# Substitutions in a nanobody designed against a CARD domain-containing protein

The target was a CARD domain-containing protein from Hyloidea.

Target sequence: MADKLEDIRPELVKCCSEALILELLDDLRRQKILSKLEVESITQASTLRAEKCRQLINTVIGKGNYSCNVLLQKIREKDPALSENLGLTV

Starting nanobody (VHH), numbered sequentially along its chain: QVQLVESGGGLVQAGGSLRLSCAASGSIGSFYRMGWYRQAPGKQRELVAAINLFGELKYADSVKGRFTLSRDNAKNTVYLQMNSLKPEDTAVYYCNVLYRTNYWGQGTQVTVSS

In silico complex, binder last:
Amino acid sequence: MADKLEDIRPELVKCCSEALILELLDDLRRQKILSKLEVESITQASTLRAEKCRQLINTVIGKGNYSCNVLLQKIREKDPALSENLGLTV
Amino acid sequence: QVQLVESGGGLVQAGGSLRLSCAASGSIGSFYRMGWYRQAPGKQRELVAAINLFGELKYADSVKGRFTLSRDNAKNTVYLQMNSLKPEDTAVYYCNVLYRTNYWGQGTQVTVSS
Repeated sequence: MADKLEDIRPELVKCCSEALILELLDDLRRQKILSKLEVESITQASTLRAEKCRQLINTVIGKGNYSCNVLLQKIREKDPALSENLGLTV
Repeated sequence: QVQLVESGGGLVQAGGSLRLSCAASGSIGSFYRMGWYRQAPGKQRELVAAINLFGELKYADSVKGRFTLSRDNAKNTVYLQMNSLKPEDTAVYYCNVLYRTNYWGQGTQVTVSS
């Protein structure tokens, strides 16, 4: 899963909205994938949406394949249009 | 840039079998989605079979149980095994790979005679 997330990373960074980033952060915090400190670090790293997305992806990759799969499944649940563009749907 | 080459089409009698291959050239990491579409004259291009990033498979209802999609990652090749072919399966078959953008093969003709 980390390899697959790395492969879609450029398109995800290009297309992921700030609203989606905040929803993903909430869900990953609730599932204890991210700590409160990590969520704060991602949201405060830059005012730029793309940089927040990069930091989210980097943090999740560093947590291993299970966490990457959770992120990808949450994207599929929350954003059907992005999921289609990323090939997360069939 | 990715290039896709289909092969394995041809003429076959109803009830027969064909195996389509799609070989990818260029550097491809994990593809986002890969599949086969087909288009008969005067009809819209339609999905036949696809496999996504998670390895989930989808088949058109009209081919379920007769067609099998598979891949060989070592050869960057995907296959469509087509069994119990019907005249209605006559079409040009296109390989499709989603990797940042959609790539399409040139198409391979499949003709099923009654």

All structures and effects on binding were computed, and none was tested by experiment.

## 1. Gly29Ser/Arg33Gln

Of the starting sequence and the Gly29Ser/Arg33Gln variant, the better predicted binder was the starting sequence, which remained the parent. In the binder's CDR1 loop, Arg33 had formed a salt bridge with target Glu84, hydrogen-bonded to the Thr89 backbone and rested against Gly87 and Val90. The shorter, neutral glutamine only grazed the target, and binder Asn52 lost its hydrogen bond to the target Leu88 backbone. Position 29 made little contact in either form, so the loss probably arose at position 33.

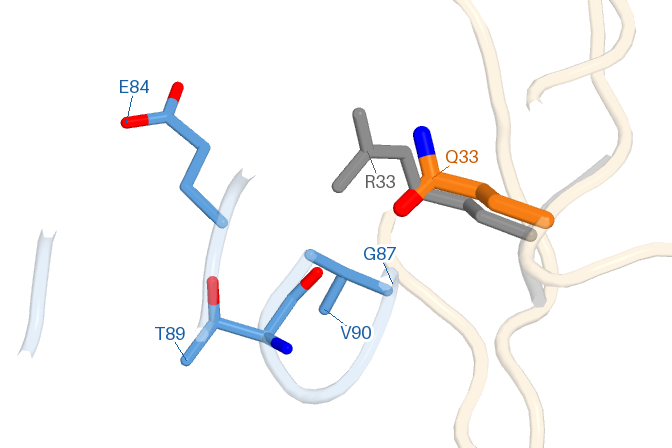
Arg33Gln is shown with the old side chain in gray, the new one in orange, and target Glu84, Gly87, Thr89 and Val90 in blue. The close-ups each come from a single predicted structure, whose polar contacts are dashed; the description keeps to bonds found in a majority of the models.

## 2. Ile28Lys/Phe54Leu

The predicted consequence of Ile28Lys/Phe54Leu was stronger binding, and this variant became the parent sequence. Binder position 28 had no stable contact before or after. In CDR2, Phe54 had lain against target Met1, Leu72, Gln73, Arg76 and Leu88, of which the smaller leucine retained only Leu88.

Elsewhere, binder Arg33 gained a hydrogen bond to the target Glu84 backbone and binder Leu98 met target Asn85, while binder Asn52 lost its bond to target Leu88. These mixed changes did not clearly explain the improvement.

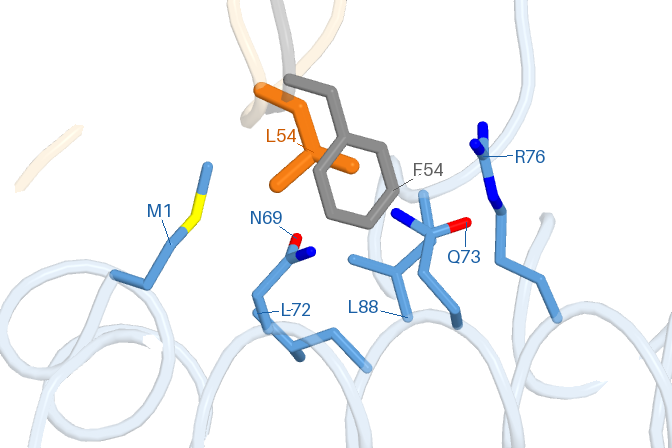
Phe54Leu is shown among target Met1, Leu72, Gln73, Arg76 and Leu88.

## 3. Tyr32Arg/Asn52Asp/Glu56Trp

The model estimated that Tyr32Arg/Asn52Asp/Glu56Trp greatly diminished binding, so the parent sequence was kept. Binder Arg32 preserved the tyrosine's contacts with target Ile8 and Leu86, adding a salt bridge to Glu11 and a hydrogen bond to the Asp7 backbone. However, binder Trp56 could only lean on target Arg76, where glutamate had formed a salt bridge, and binder Asp52 brought a charge against target Leu88, Thr89 and Val90. Losing that ion pair and placing charges beside nonpolar side chains may have outweighed the new bonds.

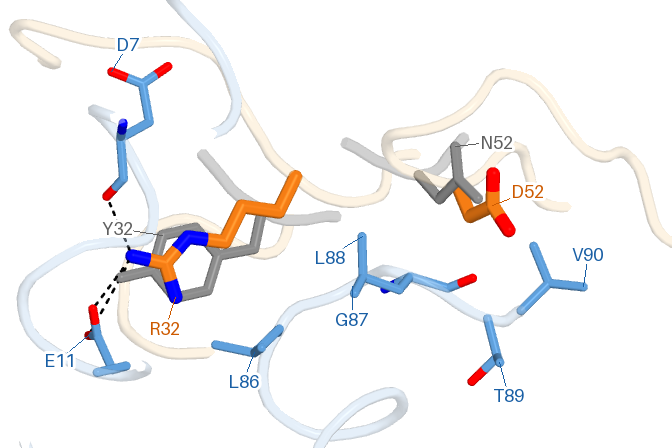
Tyr32Arg and Asn52Asp are shown with target Asp7, Glu11 and Leu86 through Val90.

## 4. Leu98Arg/Arg100His

Against the target, the Leu98Arg/Arg100His variant was predicted to perform far worse than the parent sequence, and it was discarded. In CDR3, Arg98 added hydrogen bonds to target Asn85 and His100 added one to target Glu11, where the old residues had simply packed. Binder Asn52 regained its bond to the target Leu88 backbone, while binder Arg33 lost its bond to that of Glu84. The contacts did not account for so large a decline.

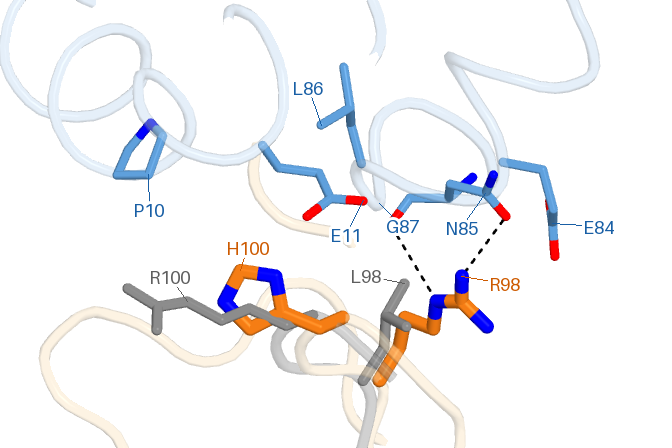
Leu98Arg and Arg100His are shown with target Pro10, Glu11 and Glu84 through Gly87.

## 5. Asn52His/Glu56Asp

Between the parent sequence and the Asn52His/Glu56Asp variant, the predictions favored the parent by a wide margin. The variant could not be placed reliably on the target, leaving its contacts unknown. Binder Asn52 had fitted against target Thr89 and Val90, and binder Glu56 had paired with target Arg76. A bulkier ring and a shorter acid may together have disturbed this arrangement.

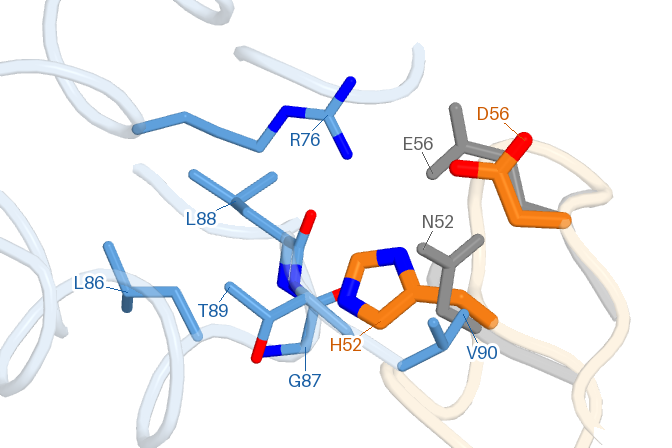
Asn52His and Glu56Asp are shown with the variant laid onto the parent's pose, near target Arg76 and Leu86 through Val90.

## 6. Tyr32Trp/Arg33Lys

The computed effect of Tyr32Trp/Arg33Lys was strengthened binding, and both substitutions were carried forward. Binder Trp32 covered target Ile8 and Leu86, as tyrosine had, and also reached Glu11. Binder Lys33 gave up the arginine's bonds to target Glu84 but kept the hydrogen bond to the Thr89 backbone and lay against Val90.

Binder Asn52 recovered its bond to target Leu88, although binder Ser30 lost its hydrogen bond to target Asp7 and binder Leu98 drew away from target Asn85. The broader indole ring plausibly suited this partly nonpolar surface, but its effect could not be separated from that of the lysine.

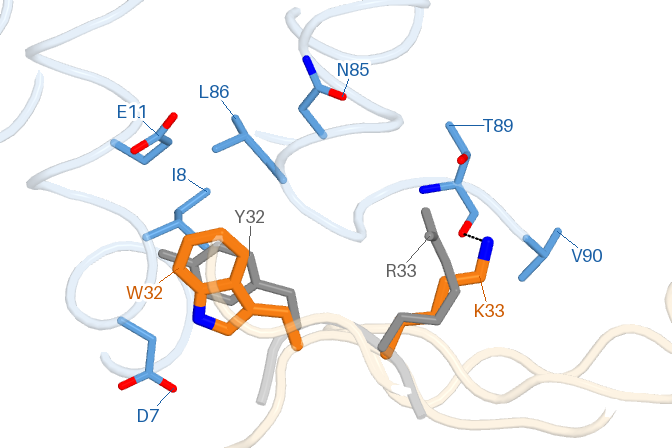
Tyr32Trp and Arg33Lys are shown with target Ile8, Glu11, Leu86, Thr89 and Val90.

## 7. Leu53Ile/Leu54Phe/Tyr99Arg

By the model's estimate, Leu53Ile/Leu54Phe/Tyr99Arg boosted binding, making this variant the parent sequence. Binder Tyr99 had made no lasting contact, whereas Arg99 formed a salt bridge with target Asp7, which also gained a hydrogen bond from binder Trp32. The restored Phe54 reached target Leu72 and Arg76 in addition to Met1 and Leu88. Binder Ile53 exchanged packing against target Ile8 for Gly87, keeping its contacts with Lys4 and Leu88 and its main-chain hydrogen bond to Gly87. Both the charge pairing and the wider aromatic contact may have helped.

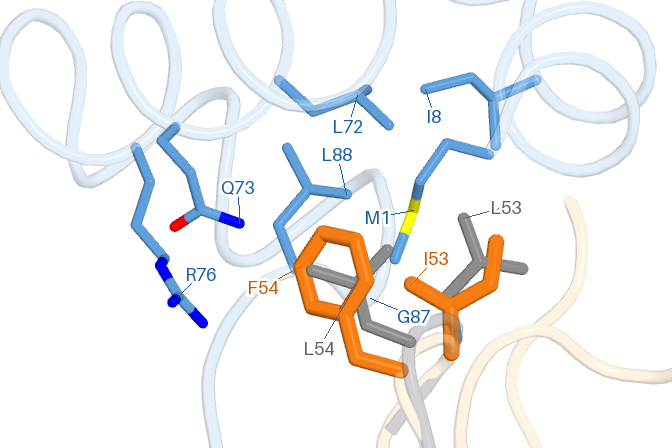
Leu53Ile and Leu54Phe are shown with target Met1, Ile8, Leu72, Arg76, Gly87 and Leu88.

## 8. Phe54Asn/Arg100Phe

The Phe54Asn/Arg100Phe variant was expected to bind the target far less well than the parent sequence, which was retained. Binder Asn54 offered a hydrogen bond to target Lys4 in place of the ring's packing against Met1, Leu72, Arg76 and Leu88. Binder Phe100 settled on target Pro10, which the arginine had only brushed. A small polar amide was probably a poor match for the largely nonpolar patch around position 54, although the charge removed at 100 may also have mattered.

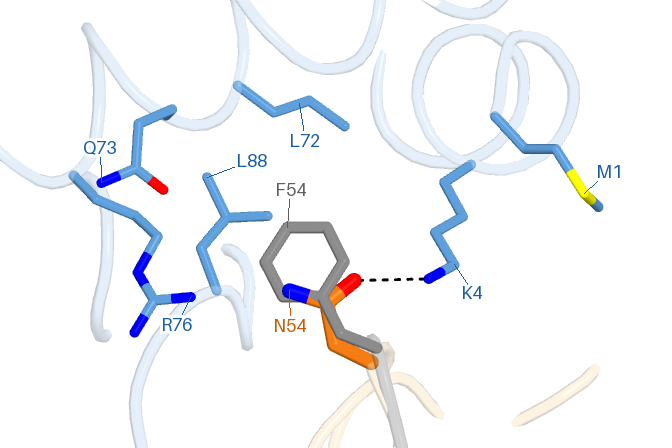
Phe54Asn is shown with target Met1, Lys4, Leu72, Arg76 and Leu88.

## 9. Asn52Gln/Phe54Tyr/Arg99Asn

Of the parent sequence and the Asn52Gln/Phe54Tyr/Arg99Asn variant, the parent was by far the better predicted binder. No dependable binding geometry emerged, so any explanation was tentative. Glutamine lengthened a side chain that had bonded to the target Leu88 backbone, tyrosine added a hydroxyl to a packed ring, and asparagine removed the charge that had paired with target Asp7.

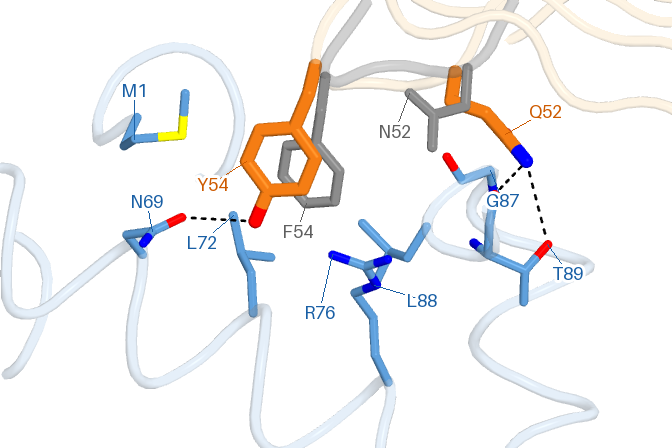
Phe54Tyr and Asn52Gln are shown with target Met1, Leu72, Arg76, Leu88 and Thr89.

## 10. Ser30Thr/Phe54Trp

The modeled consequence of Ser30Thr/Phe54Trp was much weaker binding, and neither substitution was kept. Binder residue 30 only skimmed target Asp7 in either form. Binder Trp54 retained the phenylalanine's partners, added target Gln73 and hydrogen-bonded to target Asn69. These contacts left the result unexplained, though the larger ring may have fitted with some strain.

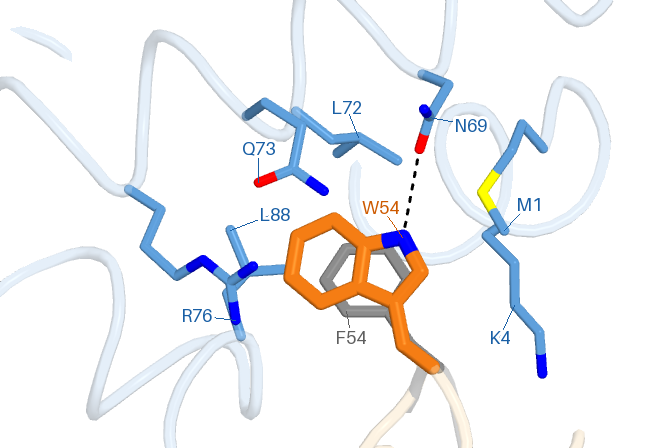
Phe54Trp is shown with target Met1, Asn69, Leu72, Gln73, Arg76 and Leu88.

## 11. Asn52Leu/Lys58Arg/Leu98Phe

The calculation indicated that Asn52Leu/Lys58Arg/Leu98Phe sharply reduced binding, so the parent sequence stood. Binder Leu52 still touched target Val90, but its hydrocarbon side chain could not hydrogen-bond to the Leu88 backbone. Binder Arg58 met Val90 more loosely than lysine had, while binder Phe98 pressed against target Leu86 and Gly87.

Binder Leu47 and Phe54 gained some packing, but Trp32 lost its bond to target Asp7 and its contacts with Glu11 and Leu86. The new packing apparently came at the expense of more useful interactions.

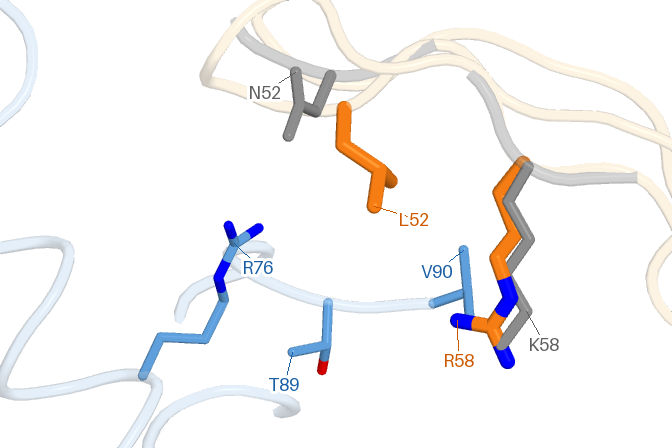
Asn52Leu and Lys58Arg are shown with the parent laid onto the variant's pose, beside target Arg76, Thr89 and Val90.

## 12. Trp32Tyr/Ile53Leu

Against the target, the Trp32Tyr/Ile53Leu variant was predicted to perform worse than the parent sequence and was set aside. Both substitutions restored starting residues. Binder Tyr32 still lay on target Ile8 and Leu86 but lacked the tryptophan's hydrogen bond to Asp7 and its packing against Asp7 and Glu11. Binder Leu53 kept the main-chain bond to target Gly87 and regained contact with Ile8. The smaller footprint at position 32 was thus the likelier cause.

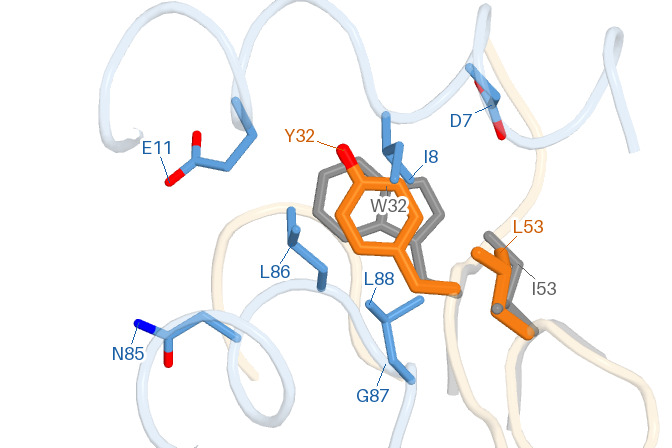
Trp32Tyr and Ile53Leu are shown with target Asp7, Ile8, Glu11 and Asn85 through Leu88.

## 13. Phe54Ile/Leu57Tyr/Lys58Arg

When the Phe54Ile/Leu57Tyr/Lys58Arg variant was compared with the parent sequence, the parent remained the better computed binder. Binder Ile54 reached only target Met1, leaving Leu72, Arg76 and Leu88, while binder positions 57 and 58 met target Val90 much as before. Binder Trp32 also lost its bond to target Asp7, and binder Asn52 its contact with target Thr89. Since leucine at 54 had appeared in an improved variant, isoleucine's branched shape or the accompanying changes may have mattered more than the missing ring itself.

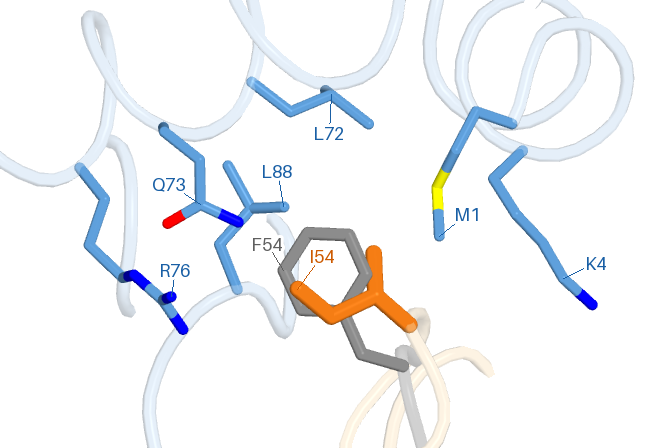
Phe54Ile is shown with target Met1, Leu72, Arg76 and Leu88.

## 14. Trp32Leu/Glu56Asp

The predicted result of Trp32Leu/Glu56Asp was greatly weakened binding, and the parent sequence was unchanged. Binder Asp56 maintained the salt bridge to target Arg76 and also touched Val90. Binder Leu32, however, contacted target Lys4 instead of Asp7, Ile8, Glu11 and Leu86. The hydrogen bonds from binder Lys33 and Ile53 to the target backbone disappeared too, suggesting that the large ring at 32 had helped to seat both CDR1 and CDR2.

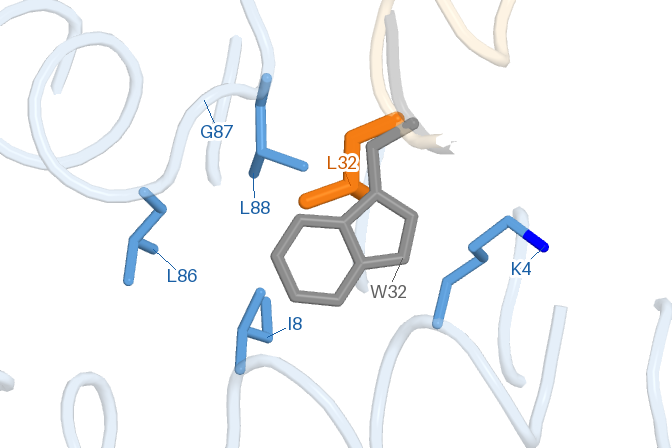
Trp32Leu is shown with the parent laid onto the variant's pose, near target Lys4, Ile8 and Leu86 through Leu88.

## 15. Trp32His/Glu56Tyr/Lys58Tyr

The model estimated that Trp32His/Glu56Tyr/Lys58Tyr severely diminished binding, and the variant was dropped. Its position on the target was too uncertain for contacts to be assigned. Histidine offered less nonpolar surface for target Ile8 and Leu86, binder Tyr56 had no charge to pair with target Arg76, and binder Tyr58 replaced a flexible chain beside target Val90. Any of these could have contributed.

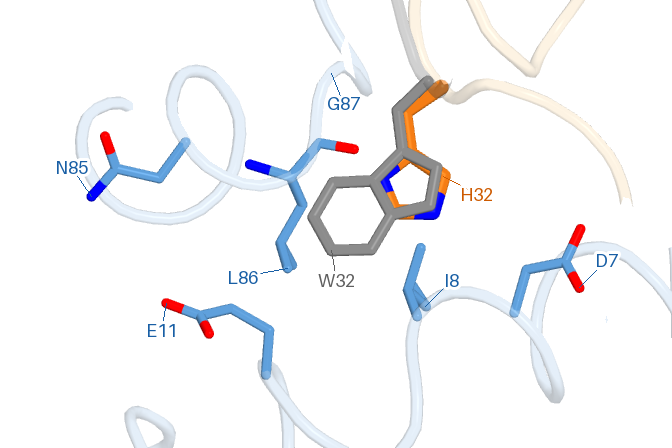
Trp32His is shown with target Asp7, Ile8, Glu11 and Leu86.

## 16. Asn52Arg/Phe54Ser

The Asn52Arg/Phe54Ser variant was predicted to fare far worse against the target than the parent sequence and was not adopted. Again, the modeled complex was unreliable. Arginine may have been too long for the place binder Asn52 had occupied along target Leu88, Thr89 and Val90, and serine too small and polar to replace the packing of binder Phe54.

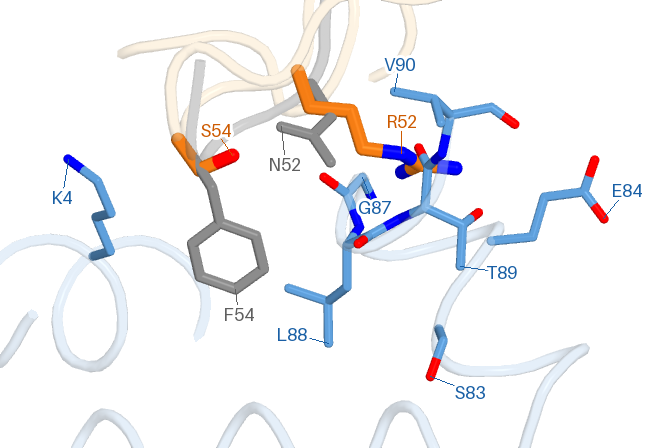
Asn52Arg and Phe54Ser are shown with the variant laid onto the parent's pose, near target Lys4, Glu84 and Gly87 through Val90.

## The final design and the target's preferences

Variant 7 was the best design overall, with far better predicted binding than the starting nanobody and a confidently modeled interface. Its net substitutions were Ile28Lys/Tyr32Trp/Arg33Lys/Leu53Ile/Tyr99Arg.

Final sequence: QVQLVESGGGLVQAGGSLRLSCAASGSKGSFWKMGWYRQAPGKQRELVAAINIFGELKYADSVKGRFTLSRDNAKNTVYLQMNSLKPEDTAVYYCNVLRRTNYWGQGTQVTVSS

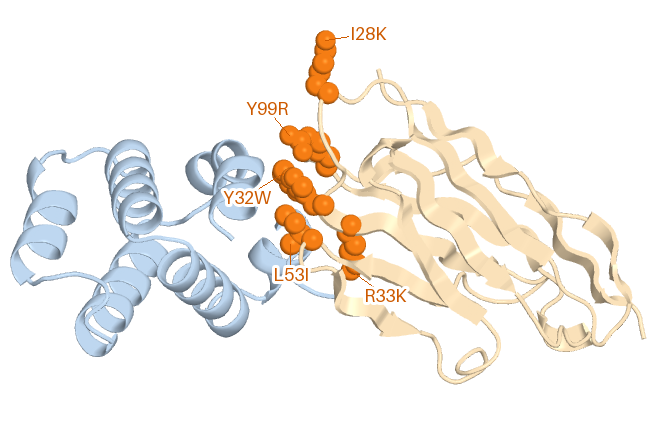
The final complex is shown with the target in pale blue, the binder in pale orange and the side chains that differ from the start as orange spheres.

Because every variant combined substitutions, preferences at single positions remained inferences. The predictions favored a large aromatic residue at binder position 32, preferably tryptophan, to cover target Ile8 and Leu86 and hydrogen-bond to Asp7. Arginine at binder position 99 complemented the same aspartate.

Along the target's terminal loop, Gly87 to Val90, they favored hydrogen bonds to the backbone, supplied by binder Lys33, the compact amide of Asn52 and the main chain of Ile53, with binder Lys58 resting on target Val90. Nearby, they favored a hydrophobic phenylalanine or leucine at binder position 54 against target Met1 and Leu88, and glutamate at 56 opposite target Arg76.

The predictions disfavored variants that replaced binder Asn52 or Glu56, removed the positive charge at 33, or put leucine, histidine or arginine at 32. The same held for small polar residues, isoleucine or rings larger than phenylalanine at 54. Extra contacts alone were a poor guide, since several variants gained them while losing predicted binding.